# Fitting a nanobody to a 4Fe-4S ferredoxin

The chemical problem on this 4Fe-4S ferredoxin from Acetobacterium is a mixed surface. Hydrophobic side chains and cysteine-bearing loops lie beside short helices with charges of both signs and a polar tail, so a binder has to cover the greasy parts without stranding polar groups. Nothing here was measured at the bench: both the structures and the effects on binding come from a structure prediction model.

Target: MAKQWYPVIDYGTCISCGSCTEKCTHGVYDKEKAPSALVVYPDGCVDHCHGCGNLCPSGSITYSGDDTDWVPPNR

Starting nanobody: QVQLVESGGGLVQAGGSLRLSCAASGRTSDIDYNGWFRQAPGKERDIVAAIFISYDRTYYADSVKGRFTISRDNAKNTVYLQMNSLKPEDTAVYYCNAAYDDYDYYDYDPSWGQGTQVTVSS

Numbering is sequential along each chain, not by an antibody scheme. Each mutant is compared with the parent, meaning the best design so far.

## CDR1 and CDR2 around the target's Leu55 and Pro57

The first mutant has histidine in place of Tyr33, lysine in place of Arg57, serine in place of Asp101 and asparagine in place of Asp104. It is predicted to impair binding severely, and no reliable pose emerges. In the parent, Tyr33 rests on the target's Leu55 and Pro57 and hydrogen-bonds to its Asn74, while Arg57 bonds to the backbone of target Cys17. The CDR3 aspartates only graze the surface, so the first two substitutions are likelier causes.

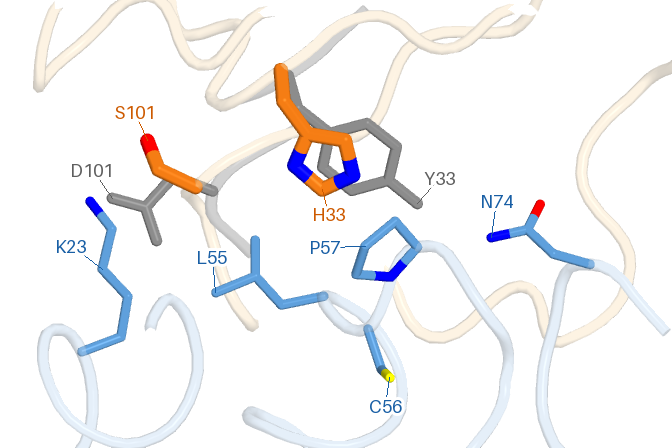
Histidine in place of Tyr33 and serine in place of Asp101 near target Lys23, Leu55, Pro57 and Asn74, with old side chains gray, new ones orange and target residues blue. Dashes in these pictures mark polar contacts in a single prediction; the discussion ignores those that don't recur across predictions.

Arginine in place of the binder's Tyr55, with isoleucine in place of Tyr103, leaves predicted binding about the same. Where the tyrosine simply lies against target Glu22, arginine forms a salt bridge and also hydrogen-bonds to target Ser19 and the Cys17 backbone. Ile103 settles against target Lys23, Gly51 and Leu55. Extra contacts bring no clear gain, perhaps because exposed polar groups are already well served by water. The parent stays.

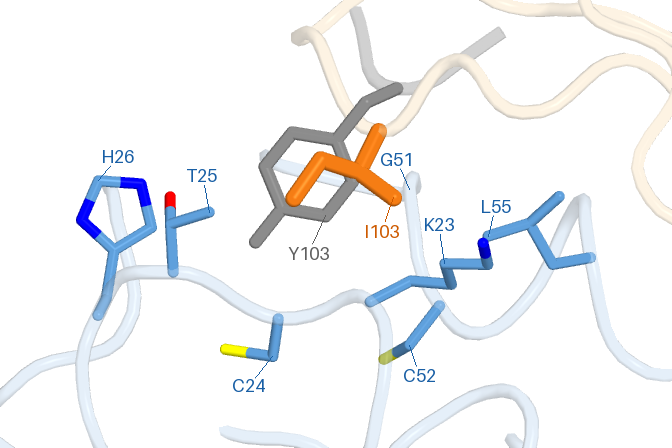
Isoleucine in place of Tyr103, with target Lys23, Gly51 and Leu55.

Phenylalanine in place of Tyr33, tyrosine in place of Asn97, glycine in place of Tyr105 and glutamine in place of Asp107 are together predicted to impair binding. The model cannot place this mutant confidently. The parent's Tyr33 and Asn97 both hydrogen-bond to target Asn74, whereas positions 105 and 107 make no lasting contact, so disturbing that amide's partners is a plausible cause.

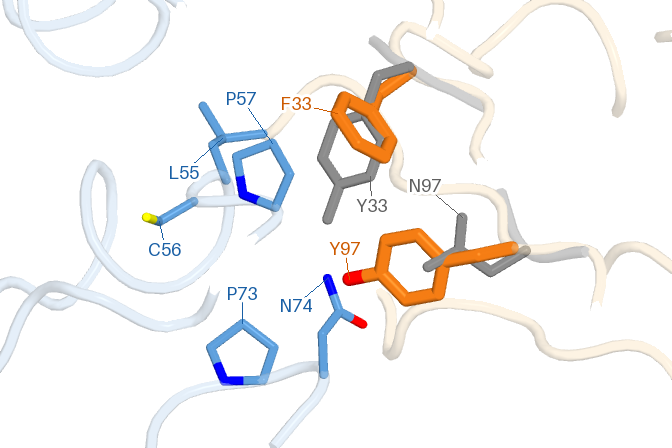
Phenylalanine in place of Tyr33 and tyrosine in place of Asn97, overlaid on the parent's pose near target Leu55, Pro57 and Asn74.

With phenylalanine in place of Tyr33 and histidine in place of Tyr59, the prediction is a large loss of binding, again without a dependable pose. Phenylalanine keeps the ring but has no hydrogen-bonding group. Histidine is smaller and more polar than the tyrosine that covers target Ile15. Either could be responsible.

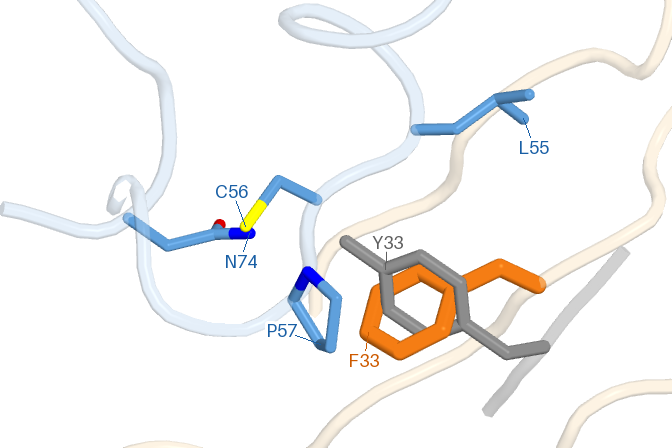
Phenylalanine in place of Tyr33, with target Leu55, Pro57 and Asn74.

Another mutant combines valine in place of Asp32, phenylalanine in place of Tyr33, leucine in place of Phe52 and valine in place of Tyr106. Predicted binding falls sharply, and the placement is uncertain. In the parent, Asp32 touches target Leu55, Phe52 spans target Cys17 and Pro57, and Tyr106 is peripheral. Every mutant with Phe33 has fared poorly, though always with other substitutions alongside.

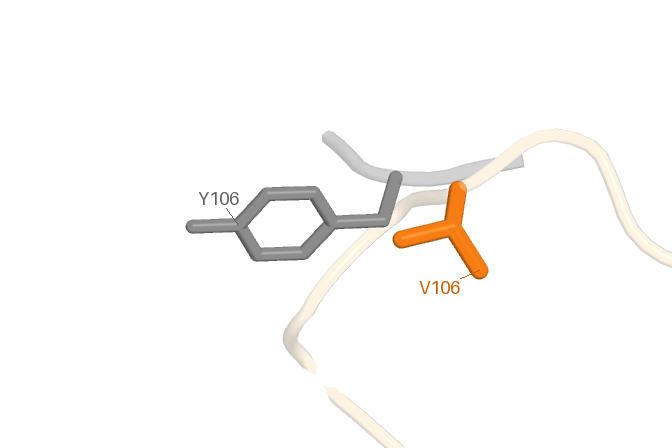
Valine in place of Tyr106, overlaid on the parent's pose, with no target residue near enough to draw.

Serine in place of Phe52, alanine in place of Ser54, valine in place of Tyr103 and threonine in place of Tyr105 are predicted to impair binding greatly. No trustworthy complex results. Of these binder residues only Phe52 is firmly engaged in the parent, and serine is probably too small and polar to cover target Cys17 and Pro57.

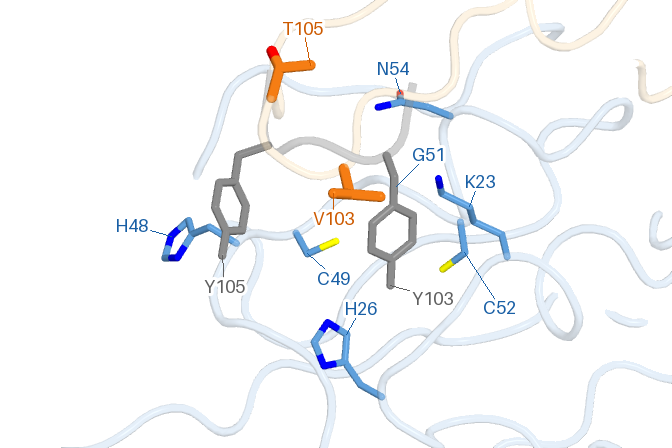
Valine in place of Tyr103 and threonine in place of Tyr105, near target Lys23, His26, Gly51 and Asn54.

## Around the target's Glu22 and Lys23

Glutamate in place of Asp32, tryptophan in place of Tyr33, asparagine in place of Asp107 and arginine in place of Asp109 are predicted to improve binding, and this mutant becomes the parent. The pose shifts. The longer Glu32 keeps contact with target Leu55 and forms a salt bridge to target Lys23, despite nearing the like-charged Glu22. Trp33 lies against target Pro57 and Asn74, and its hydrogen bond goes to the target's Leu55 backbone instead of Asn74.

Binder Ala99 now meets that leucine too, while Asn107 and Arg109 only brush the target. A large ring that still donates a hydrogen bond seems to suit position 33, but the credit belongs to the whole set.

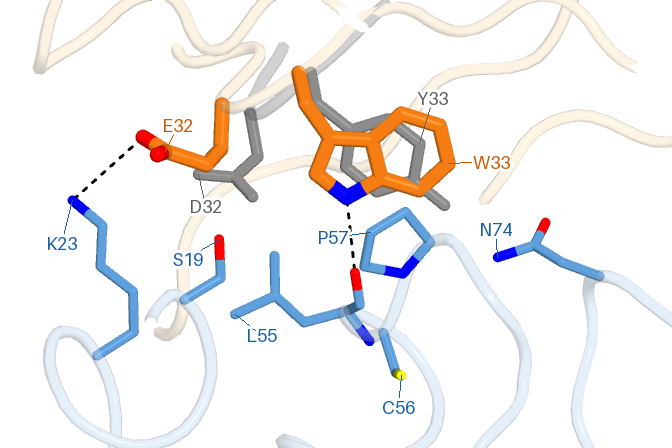
Tryptophan in place of Tyr33 and glutamate in place of Asp32, with target Lys23, Leu55, Pro57 and Asn74.

Lysine in place of Glu32, paired with isoleucine in place of Tyr59, is predicted to impair binding. In a shifted pose, Lys32 makes a salt bridge to target Glu22 but gives up target Lys23 and Leu55. Ile59 still touches target Ile15. One salt bridge may not be worth another if the surrounding packing is lost, although the missing tyrosine ring could also matter.

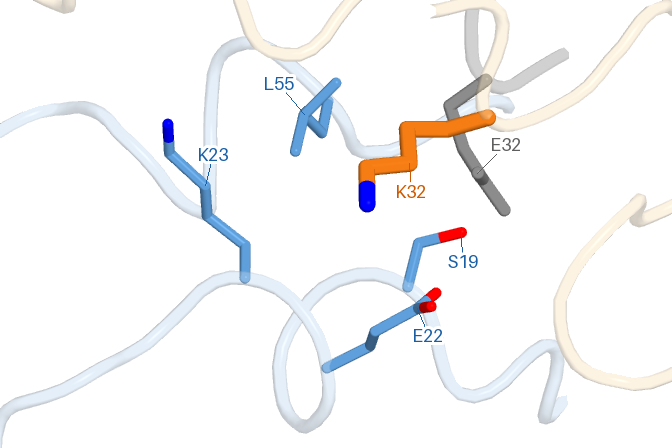
Lysine in place of Glu32, with target Ser19, Glu22, Lys23 and Leu55.

Predicted binding also declines with glutamine in place of Glu32 and glutamate in place of Tyr59. Neutral Gln32 stays on target Leu55 and avoids repulsion from Glu22, but loses the Lys23 salt bridge. Glu59 leaves target Ile15 for Cys17, bringing a charge to a largely nonpolar spot. Contacts gained elsewhere apparently do not compensate.

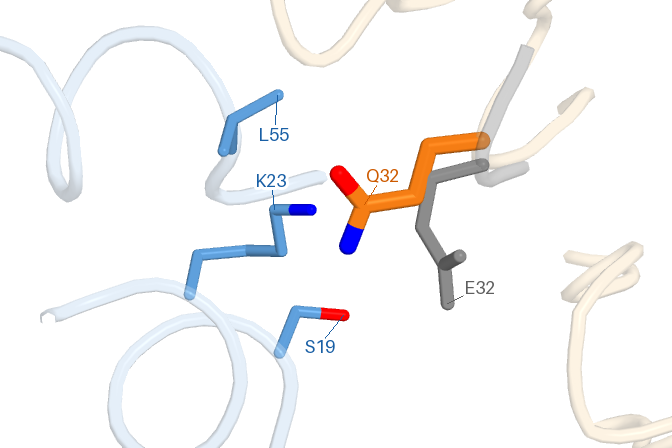
Glutamine in place of Glu32, with target Ser19, Lys23 and Leu55.

Arginine in place of Phe52, aspartate in place of Ser54, serine in place of Tyr100 and valine in place of Asp102 are predicted to impair binding, leaving the pose unresolved. The last three positions have little or no contact in the parent. Suspicion therefore falls on the charge replacing the ring over target Cys17 and Pro57, though the new aspartate might also repel target Glu22.

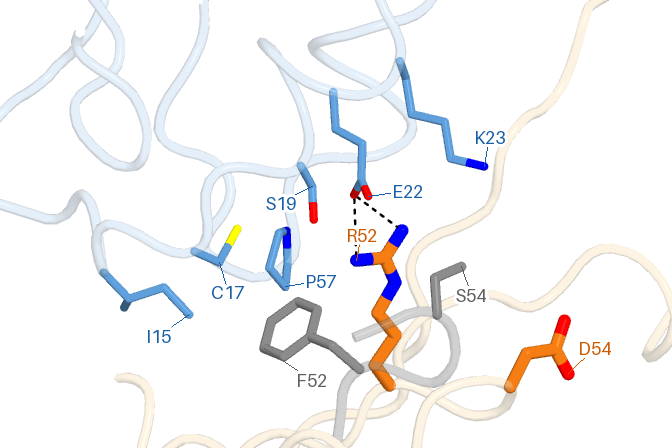
Arginine in place of Phe52 and aspartate in place of Ser54, near target Cys17, Glu22, Lys23 and Pro57.

Putting leucine in place of the binder's Tyr55 and threonine in place of Arg57 is predicted to improve binding, and both carry forward. The leucine nestles against target Ser19 as well as Glu22. Thr57 makes no steady contact, so the arginine's bond to the target's Cys17 backbone is dispensable here. A compact side chain may fit this helix more easily, but the contacts do not fully explain the gain.

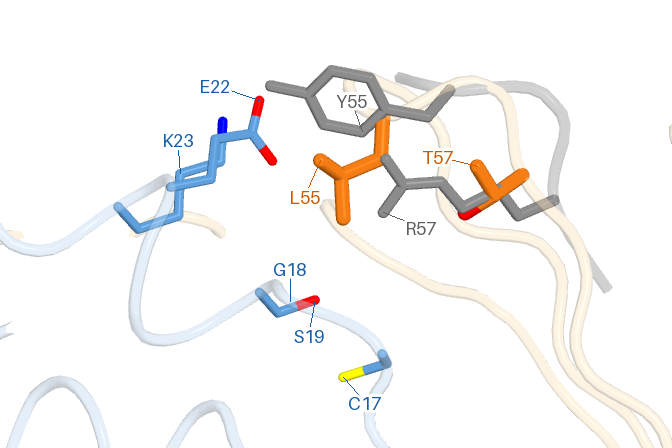
Leucine in place of Tyr55 and threonine in place of Arg57, with target Cys17, Ser19 and Glu22.

Aspartate in place of Glu32, arginine in place of Trp33, aspartate in place of Asn107 and aspartate in place of Arg109 together are predicted to impair binding. Asp32 keeps the salt bridge to target Lys23 but no longer packs against Lys23 or Leu55. Arg33 keeps the backbone hydrogen bond and target Pro57 but lets go of Asn74, as does binder Phe37. Position 109 loses the contact it makes with target Pro73 in the current parent. Since the main polar bonds survive, poorer packing is a reasonable explanation.

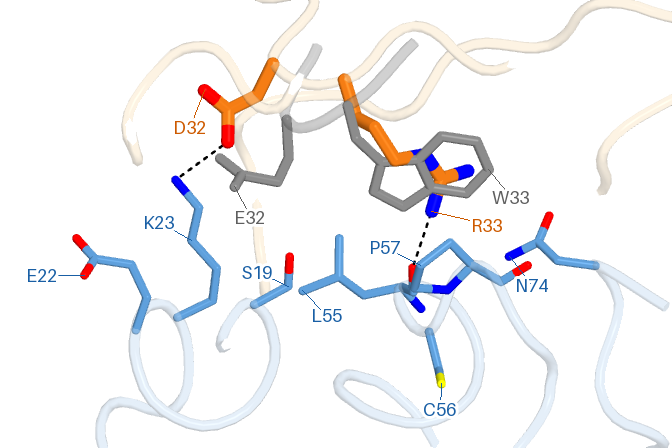
Arginine in place of Trp33 and aspartate in place of Glu32, with target Lys23, Leu55, Pro57 and Asn74.

## CDR2 and the target's Ile15 loop

For asparagine in place of the binder's Ser54 and leucine in place of Tyr59, the model predicts much weaker binding and offers no convincing pose. In the current parent, Ser54 hydrogen-bonds to target Glu22 and Lys23, and Tyr59 covers target Ile15. A bulkier amide may not fit where the hydroxyl does, and leucine lacks the ring's flat face.

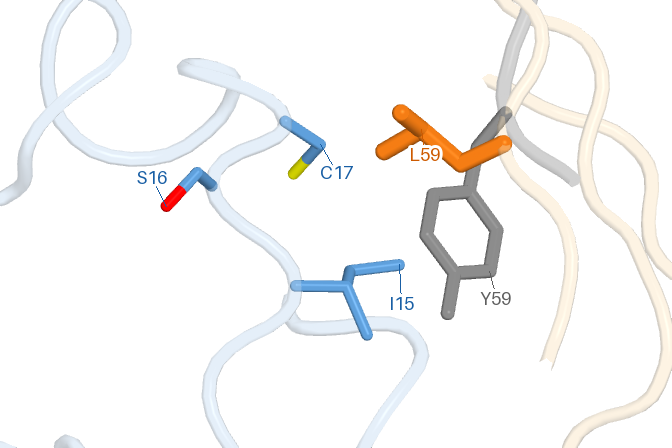
Leucine in place of Tyr59, beside target Ile15, Ser16 and Cys17.

Isoleucine in place of Tyr59, aspartate in place of Asn97, tryptophan in place of Tyr103 and alanine in place of Asn107 are predicted to impair binding. Yet Ile59 touches both target Ile15 and Cys17, Asp97 keeps the bond to target Asn74, and Ala107 meets target Asn54. Trp103 spreads across target Lys23, Gly51 and nearby cysteines. Meanwhile the binder's Ser54 loses its bond to Glu22 and its Phe37 leaves Asn74, so the new packing may come at the expense of the existing fit.

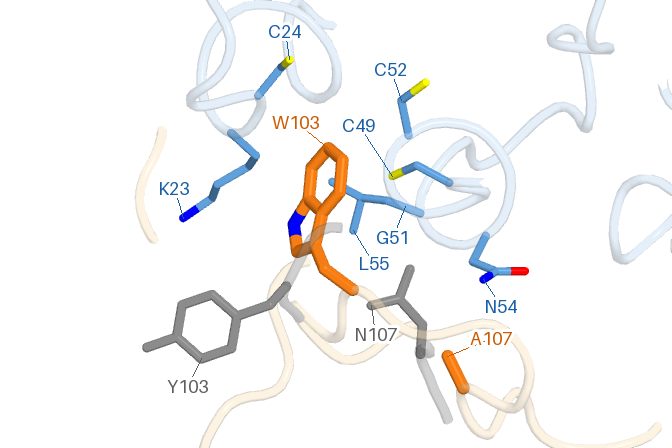
Tryptophan in place of Tyr103 and alanine in place of Asn107, near target Lys23, Cys49, Gly51 and Asn54.

Glutamine in place of the binder's Ser54, with isoleucine in place of Tyr59, is predicted to impair binding heavily. Gln54 only skims target Lys23, forfeiting the serine's hydrogen bonds, and binder Ala99 loses target Leu55. Ile59 again reaches target Ile15 and Cys17. The other Ile59 mutants suffer less, which suggests that position 54 adds to the damage.

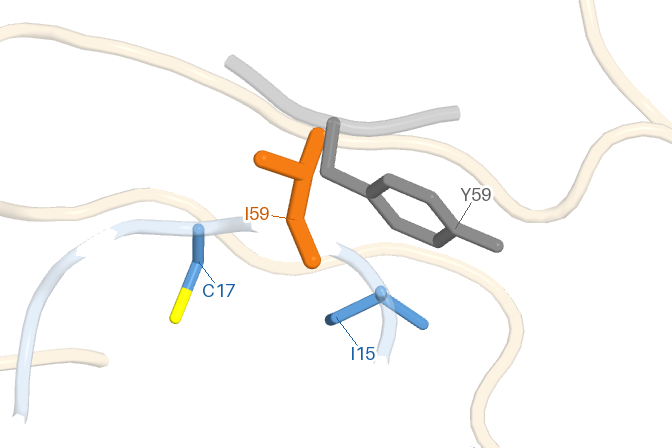
Isoleucine in place of Tyr59, with target Ile15 and Cys17.

## CDR3 and the target's tail

Valine in place of Ala99 and threonine in place of Pro110 are predicted to improve binding greatly, making this mutant the parent. Val99 offers target Leu55 more hydrophobic surface than alanine does. Thr110 hydrogen-bonds to target Asn74, where proline makes no steady contact.

The pose shifts, bringing binder Trp33 onto target Leu55, Phe52 onto target Ser19 and Arg45 onto target Arg75. Binder Ile47 leaves target Ile15, and Glu32 is no longer close to target Glu22. Either substitution could drive this reseating.

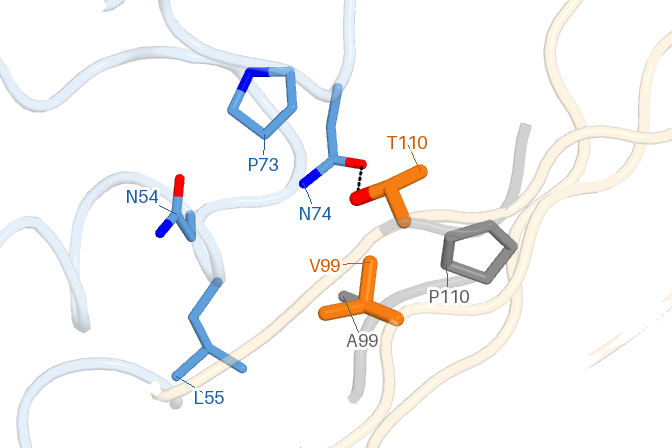
Valine in place of Ala99 and threonine in place of Pro110, with target Asn54, Leu55, Pro73 and Asn74.

With isoleucine in place of Asn97 and glutamate in place of Asp101, predicted binding is essentially unchanged, so the parent is kept. Ile97 trades a hydrogen bond to target Asn74 for packing, and position 101 stays out of contact. The framework gains contacts with target Arg75 while Trp33 slips off target Leu55, changes that may offset each other.

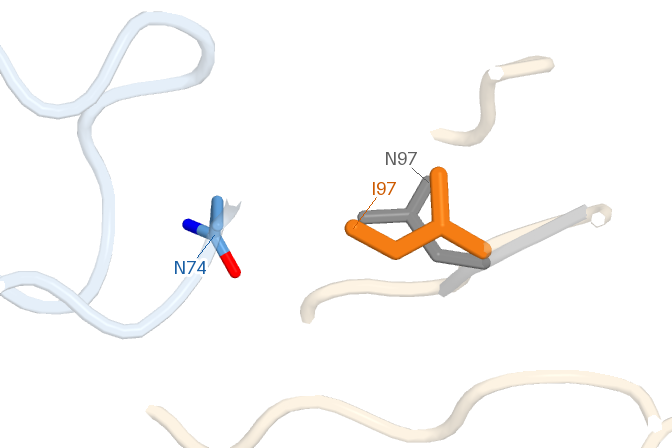
Isoleucine in place of Asn97, beside target Asn74.

## What the predictions favor

The best design overall is the Val99 and Thr110 mutant, which also inherits Glu32, Trp33, Leu55, Thr57, Asn107 and Arg109. Its modelled interface is confident, and it is predicted to bind far better than the starting nanobody.

Final nanobody: QVQLVESGGGLVQAGGSLRLSCAASGRTSDIEWNGWFRQAPGKERDIVAAIFISLDTTYYADSVKGRFTISRDNAKNTVYLQMNSLKPEDTAVYYCNAVYDDYDYYNYRTSWGQGTQVTVSS

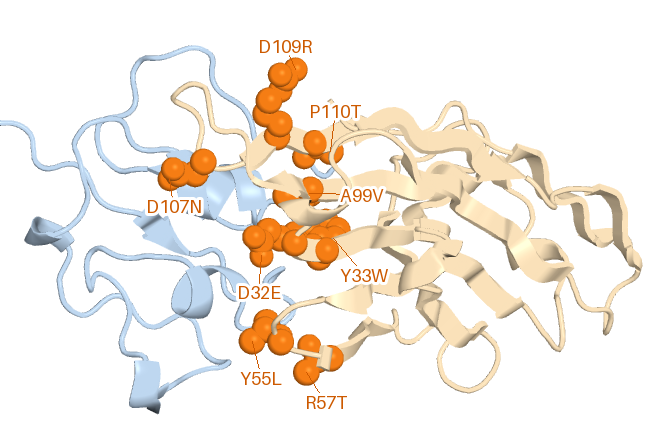
The whole final complex, with the target pale blue, the binder pale orange and side chains that differ from the start as orange spheres.

No substitution is tested alone, so these preferences are inferences. The predictions favor covering the target's Leu55 and Pro57 with a hydrogen-bonding aromatic at binder position 33, phenylalanine at 52 and a small hydrophobe at 99, with Tyr108 alongside. Target Ile15 appears best served by Tyr59.

At the target's Ser19, Glu22 and Lys23, they favor an acid long enough to pack at binder position 32, a small hydroxyl at 54 and leucine at 55. Target Asn74 sits against the binder's Trp33, Phe37 and Trp112 and hydrogen-bonds to Thr110 and Asn97, although isoleucine appears tolerated at 97 in that setting.

On this evidence, avoid losing the rings at binder positions 33, 52 and 59, removing the hydrogen-bond donor at 33 or the negative charge at 32, and enlarging Ser54. Added contacts at binder position 103 bring no predicted gain in the combinations tried.